Designing an antibody against a Cytophagales antibiotic biosynthesis monooxygenase

Target sequence: MSIQVFTVASLEAKEGKLEELKQILVGLAEKTRQEKGNIEYLIIEDPSKPHSLFSIEKWENEEAESKHWKTPHLKDTLAKAEGLLAGEPTMHINKGNLLF

Starting antibody Fv, with heavy (HC) and light (LC) chains each numbered sequentially: VH: QVQLVQSGAEVKKPGASVKVSCKASGYQLILGGISWVRQAPGQGIEWMGWIIINLGDTNYAQKVQGRVTMTTDRSTSTAYMDLRSLRSDDTAVYYCARTTGFDFKRGNFTNPMDVWGQGTTVTVSS VL: DVVMTQSPLSLPVTLGQPASISCRSSQSLLDSDGINWLNWFQQRPGQSPRRLIYKASNRSSGVPDRFSGSGSGTDFTLKISRVEAEDVGFYYCMQNLQNPLTFGGGTKVEIK

All structures and effects on binding here are a model's predictions, not measurements.

Problem: What does HC N54Y, in CDR-H2, do to the starting design?

Solution: It is expected to reduce affinity. Asn54 packs against target Trp69, and the larger tyrosine also reaches target Met91. However, HC Leu55 loses its backbone hydrogen bond to target Lys70, which may offset the added packing. Asn54 stays.

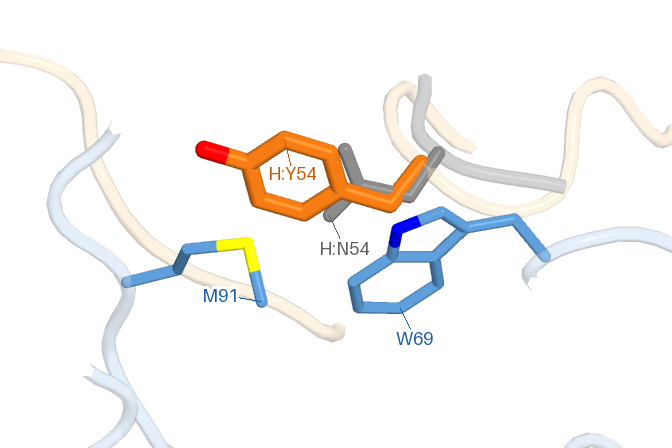
HC N54Y beside target Trp69 and Met91, with the old side chain gray, the new orange and the target blue. These views use one predicted model apiece and draw its polar contacts as dashes; only those that persist from model to model count as bonds in the text.

Problem: How does HC L55M fare next door?

Solution: This is a predicted gain and becomes the working design. Methionine keeps leucine's contacts with target Trp69, Lys70 and Lys75. Its flexible, unbranched chain may fit this helical surface better, though the contacts do not establish that.

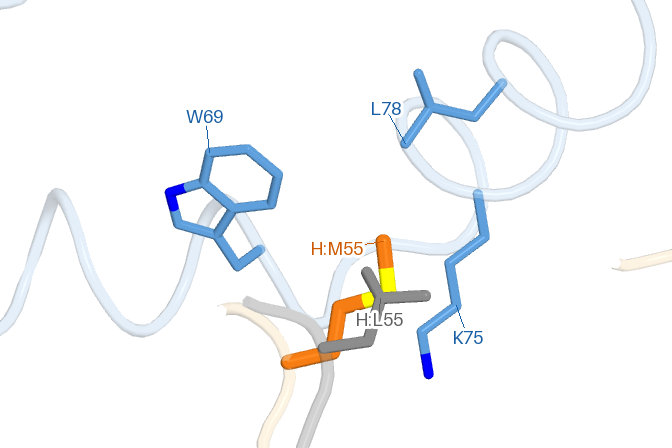
HC L55M with target Trp69, Lys75 and Leu78.

Problem: With HC Met55 in place, what does HC N54Y do?

Solution: It is predicted to be damaging and is dropped. The ring again adds target Met91 to the Trp69 contact, but HC Gln28 stops packing on Met91 and HC Tyr27 leaves target His92. One contact may come at the expense of others.

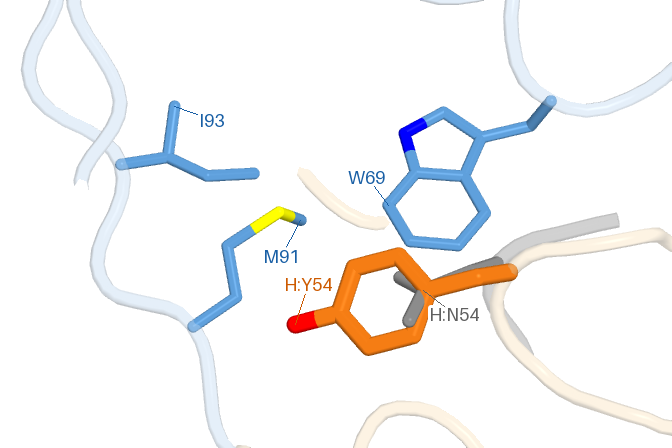
HC N54Y with target Trp69, Met91 and Ile93.

Problem: What follows from placing a charge in CDR-H1 with HC Q28E?

Solution: The substitution is expected to enhance affinity and joins the working design. Glutamate keeps the backbone hydrogen bond to target Met91, loses glutamine's packing there and forms no salt bridge, so the contacts leave the gain unexplained.

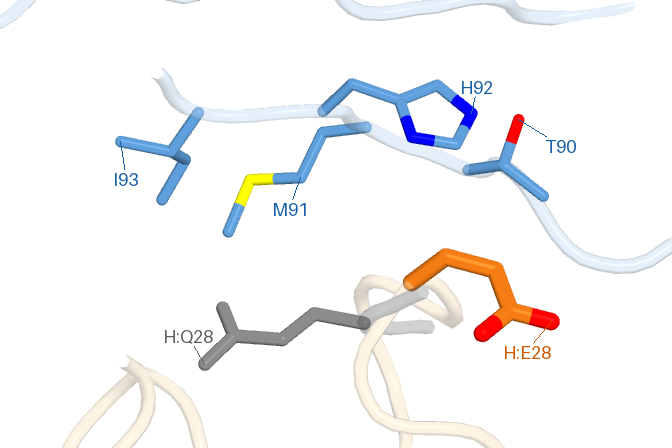
HC Q28E with target Thr90, Met91, His92 and Ile93.

Problem: What happens on restoring leucine with HC M55L?

Solution: A large loss is predicted, so Met55 stays. Both residues touch target Trp69 and hydrogen-bond to Lys70, and leucine adds packing on Lys75 and Leu78. More contacts need not mean a better fit.

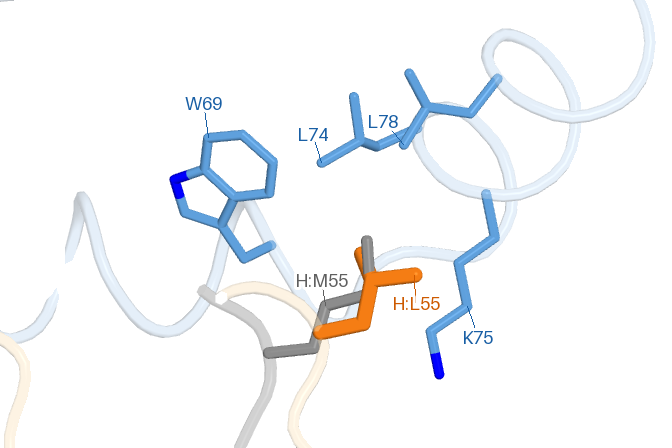
HC M55L with target Trp69, Leu74, Lys75 and Leu78.

Problem: How does an aromatic ring, HC M55F, compare?

Solution: It is predicted to be tolerated, without advantage, and Met55 remains. Phenylalanine spreads across target Trp69, Leu74, Lys75 and Leu78 but gives up the backbone bond to Lys70, plausibly an even trade.

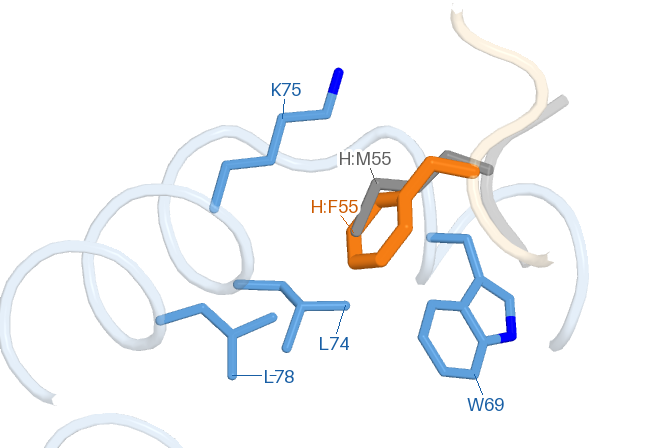
HC M55F with target Trp69, Leu74, Lys75 and Leu78.

Problem: What comes of combining HC L29G with the CDR-H3 substitutions T100I and G101W?

Solution: The set is expected to reduce affinity and is discarded. Position 29 only grazes the target either way. Thr100 and Gly101 both hydrogen-bond to target Glu88, whereas their replacements pack against it, tryptophan also reaching Leu85 and Gly87. CDR-H1 supplies new bonds to Glu88, but crowding a carboxylate with hydrophobic groups may still be costly.

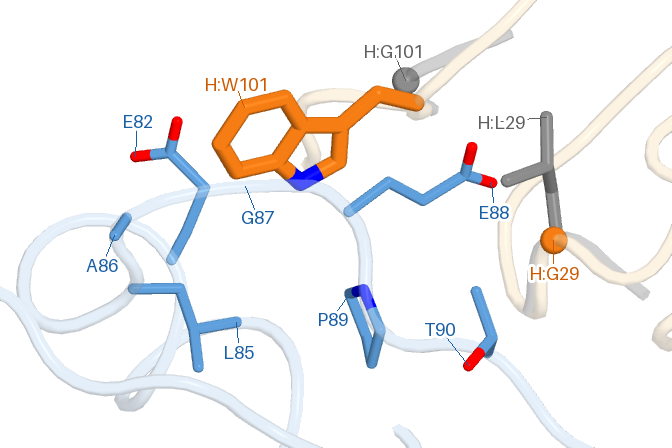
HC G101W and L29G near target Leu85, Gly87, Glu88 and Pro89.

Problem: What is the effect of HC D57G in CDR-H2?

Solution: It is predicted to be severely damaging, and Asp57 stays. Aspartate forms a salt bridge with target Lys75, while glycine makes no lasting contact. The lost charge pair is the likely cause, perhaps compounded by a looser loop.

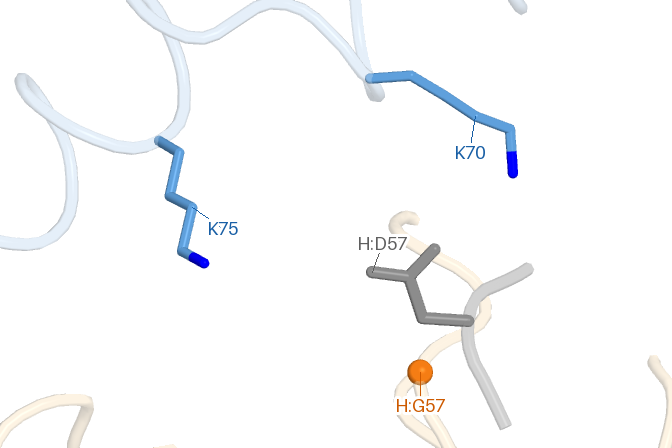
HC D57G with target Lys70 and Lys75.

Problem: How do HC I30V, L31Y and K105Q fare together?

Solution: They bring a large predicted loss and are dropped. Ile30 had nestled among target Trp69, Pro89, Thr90 and Met91, Leu31 had rested on Pro89, and Lys105 had only brushed the target. The new complex cannot be placed reliably, so disturbed CDR-H1 packing is only a suspicion.

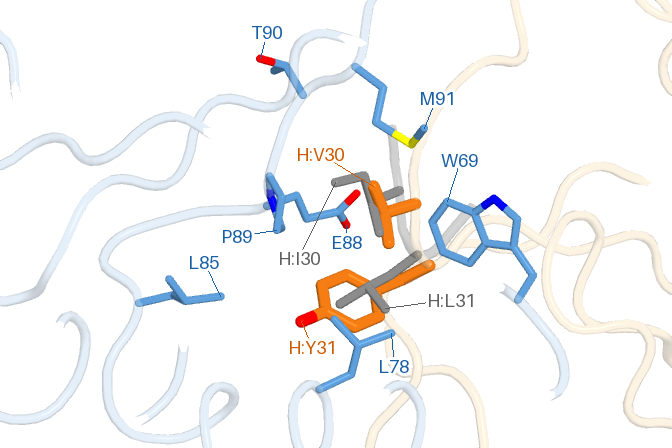
HC I30V and L31Y near target Trp69, Leu78, Pro89 and Met91.

Problem: What about HC E28N, N54Y and D103S?

Solution: Together they are predicted to be advantageous, and all enter the working design. Asn28 adds packing on target Thr90 and another hydrogen bond to the Met91 backbone. Tyr54 spans target Trp69 and Met91. In CDR-H3, Ser103 hydrogen-bonds to target Glu82, where aspartate had faced a like charge. Relieving that repulsion may help, but no substitution can take sole credit, and N54Y alone was unfavorable earlier.

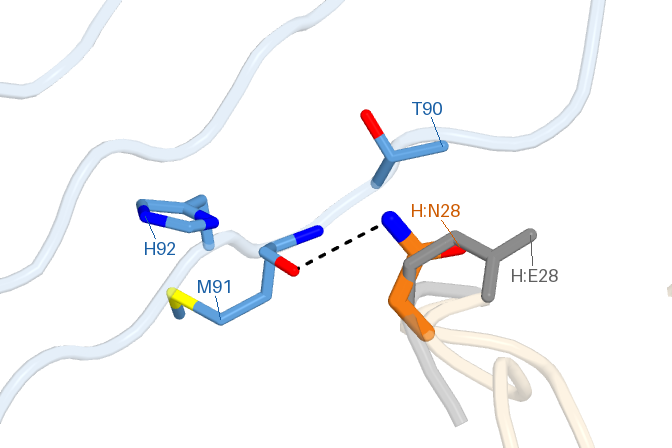
HC E28N with target Thr90, Met91 and His92.

Problem: What does removing a hydroxyl with HC Y54F do?

Solution: Predicted affinity is essentially unchanged, and Tyr54 stays. Both rings pack against target Trp69 and Met91, suggesting that the hydroxyl contributes little.

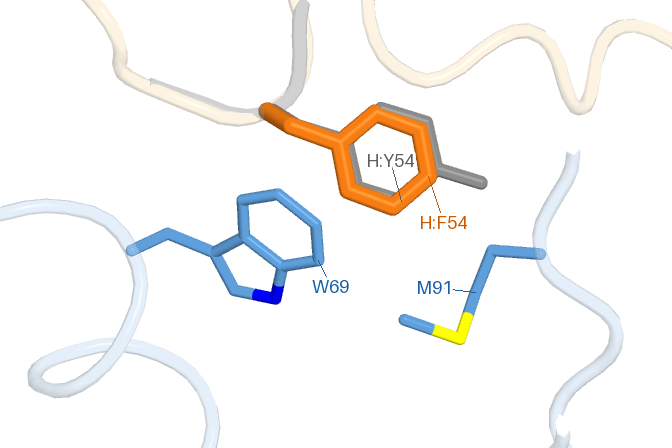
HC Y54F with target Trp69 and Met91.

Problem: Where do HC N28S, Y54R and G56L lead?

Solution: They are expected to reduce affinity sharply and are not kept. Ser28 retains the backbone pairing with target Met91 but loses asparagine's extra bond and Thr90 packing. Arg54 preserves the ring's contacts and adds a salt bridge to target Glu65, while Leu56, like glycine, merely skims Lys70. The new charge pair does not rescue the combination.

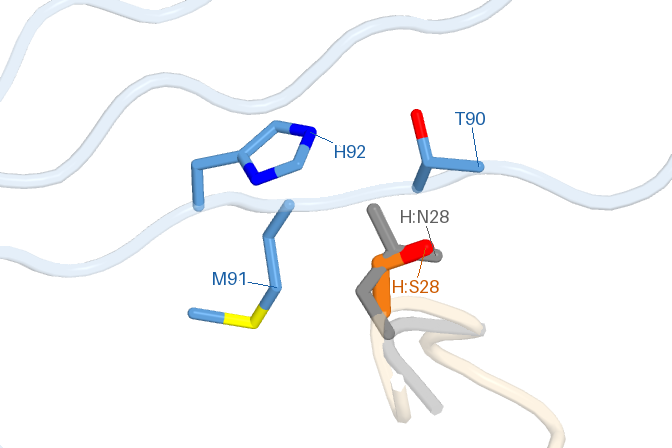
HC N28S with target Thr90, Met91 and His92.

Problem: How does HC G56F perform alone?

Solution: This is a predicted loss, so Gly56 remains. The ring gains packing on target Ser66 and Lys70, but HC Met55 loses its Lys70 bond and Leu74 contact. Bulk here may displace the loop.

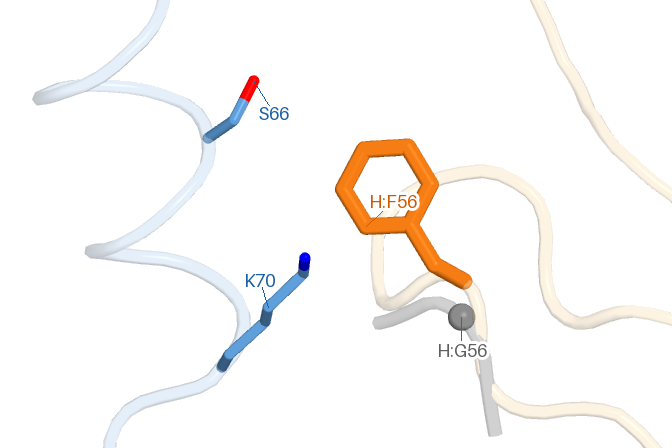
HC G56F with target Ser66 and Lys70.

Problem: What results from HC L29H, G32S and F104A?

Solution: A steep fall in affinity is expected, and the working design stands. His29 lies against target Glu88 as leucine did, and Ser32 loses glycine's faint touch there. Ala104 keeps phenylalanine's contacts with target Ala79 and Glu82 but no longer reaches Leu78. Uncovering that hydrophobic residue is a plausible cause, though it is not isolated.

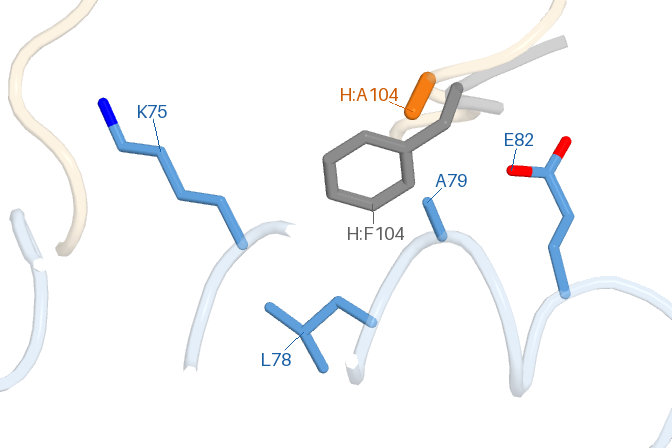
HC F104A with target Lys75, Leu78, Ala79 and Glu82.

Problem: What do HC Y54N, M55F and S103D do together?

Solution: The combination is predicted to be damaging and is set aside. Asn54 loses target Met91, Phe55 trades the Lys70 bond for Trp69 packing, and Asp103 replaces a hydrogen bond to target Glu82 with like-charge contact. Since M55F was neutral earlier, the reversions are likelier causes.

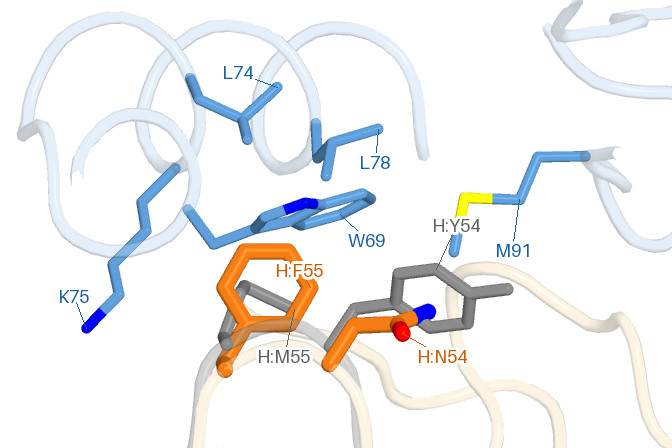
HC M55F and Y54N with target Trp69, Leu74, Lys75, Leu78 and Met91.

The best design carries HC Q28N, N54Y, L55M and D103S, with the LC unchanged. It has a confidently modelled interface and a large predicted gain over the start.

Final sequence: VH: QVQLVQSGAEVKKPGASVKVSCKASGYNLILGGISWVRQAPGQGIEWMGWIIIYMGDTNYAQKVQGRVTMTTDRSTSTAYMDLRSLRSDDTAVYYCARTTGFSFKRGNFTNPMDVWGQGTTVTVSS VL: DVVMTQSPLSLPVTLGQPASISCRSSQSLLDSDGINWLNWFQQRPGQSPRRLIYKASNRSSGVPDRFSGSGSGTDFTLKISRVEAEDVGFYYCMQNLQNPLTFGGGTKVEIK

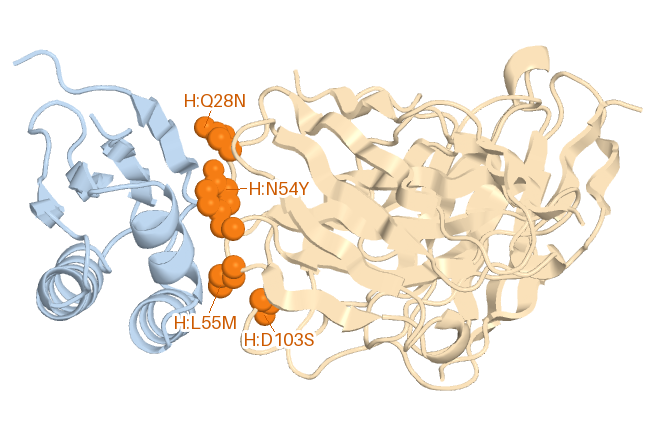
The final complex, target pale blue and binder pale orange, with side chains changed from the start as orange spheres.

The predictions favor a heavy chain that covers the target's hydrophobic patch around Trp69, Leu78, Pro89 and Met91. HC Ile30, Leu31 and Phe104 supply nonpolar packing, with methionine or phenylalanine preferred over leucine at HC 55. An aromatic ring suits HC 54 alongside Asn28 and Ser103, though tyrosine was unfavorable without them.

Around that patch, the favored design pairs HC Asn28 and Ile30 with the target backbone at Met91 and Pro89. It matches HC Asp57 to target Lys75 and framework HC Arg74 to target Glu65, and offers hydrogen bonds from HC Thr100 and Gly101 to target Glu88 and from HC Ser103 to target Glu82.

The predictions argue most directly against removing HC Asp57 or placing a bulky ring at HC 56. Combined substitutions also caution against shrinking HC Ile30 or Phe104, crowding target Glu88 with hydrophobic side chains, and setting an acid beside target Glu82.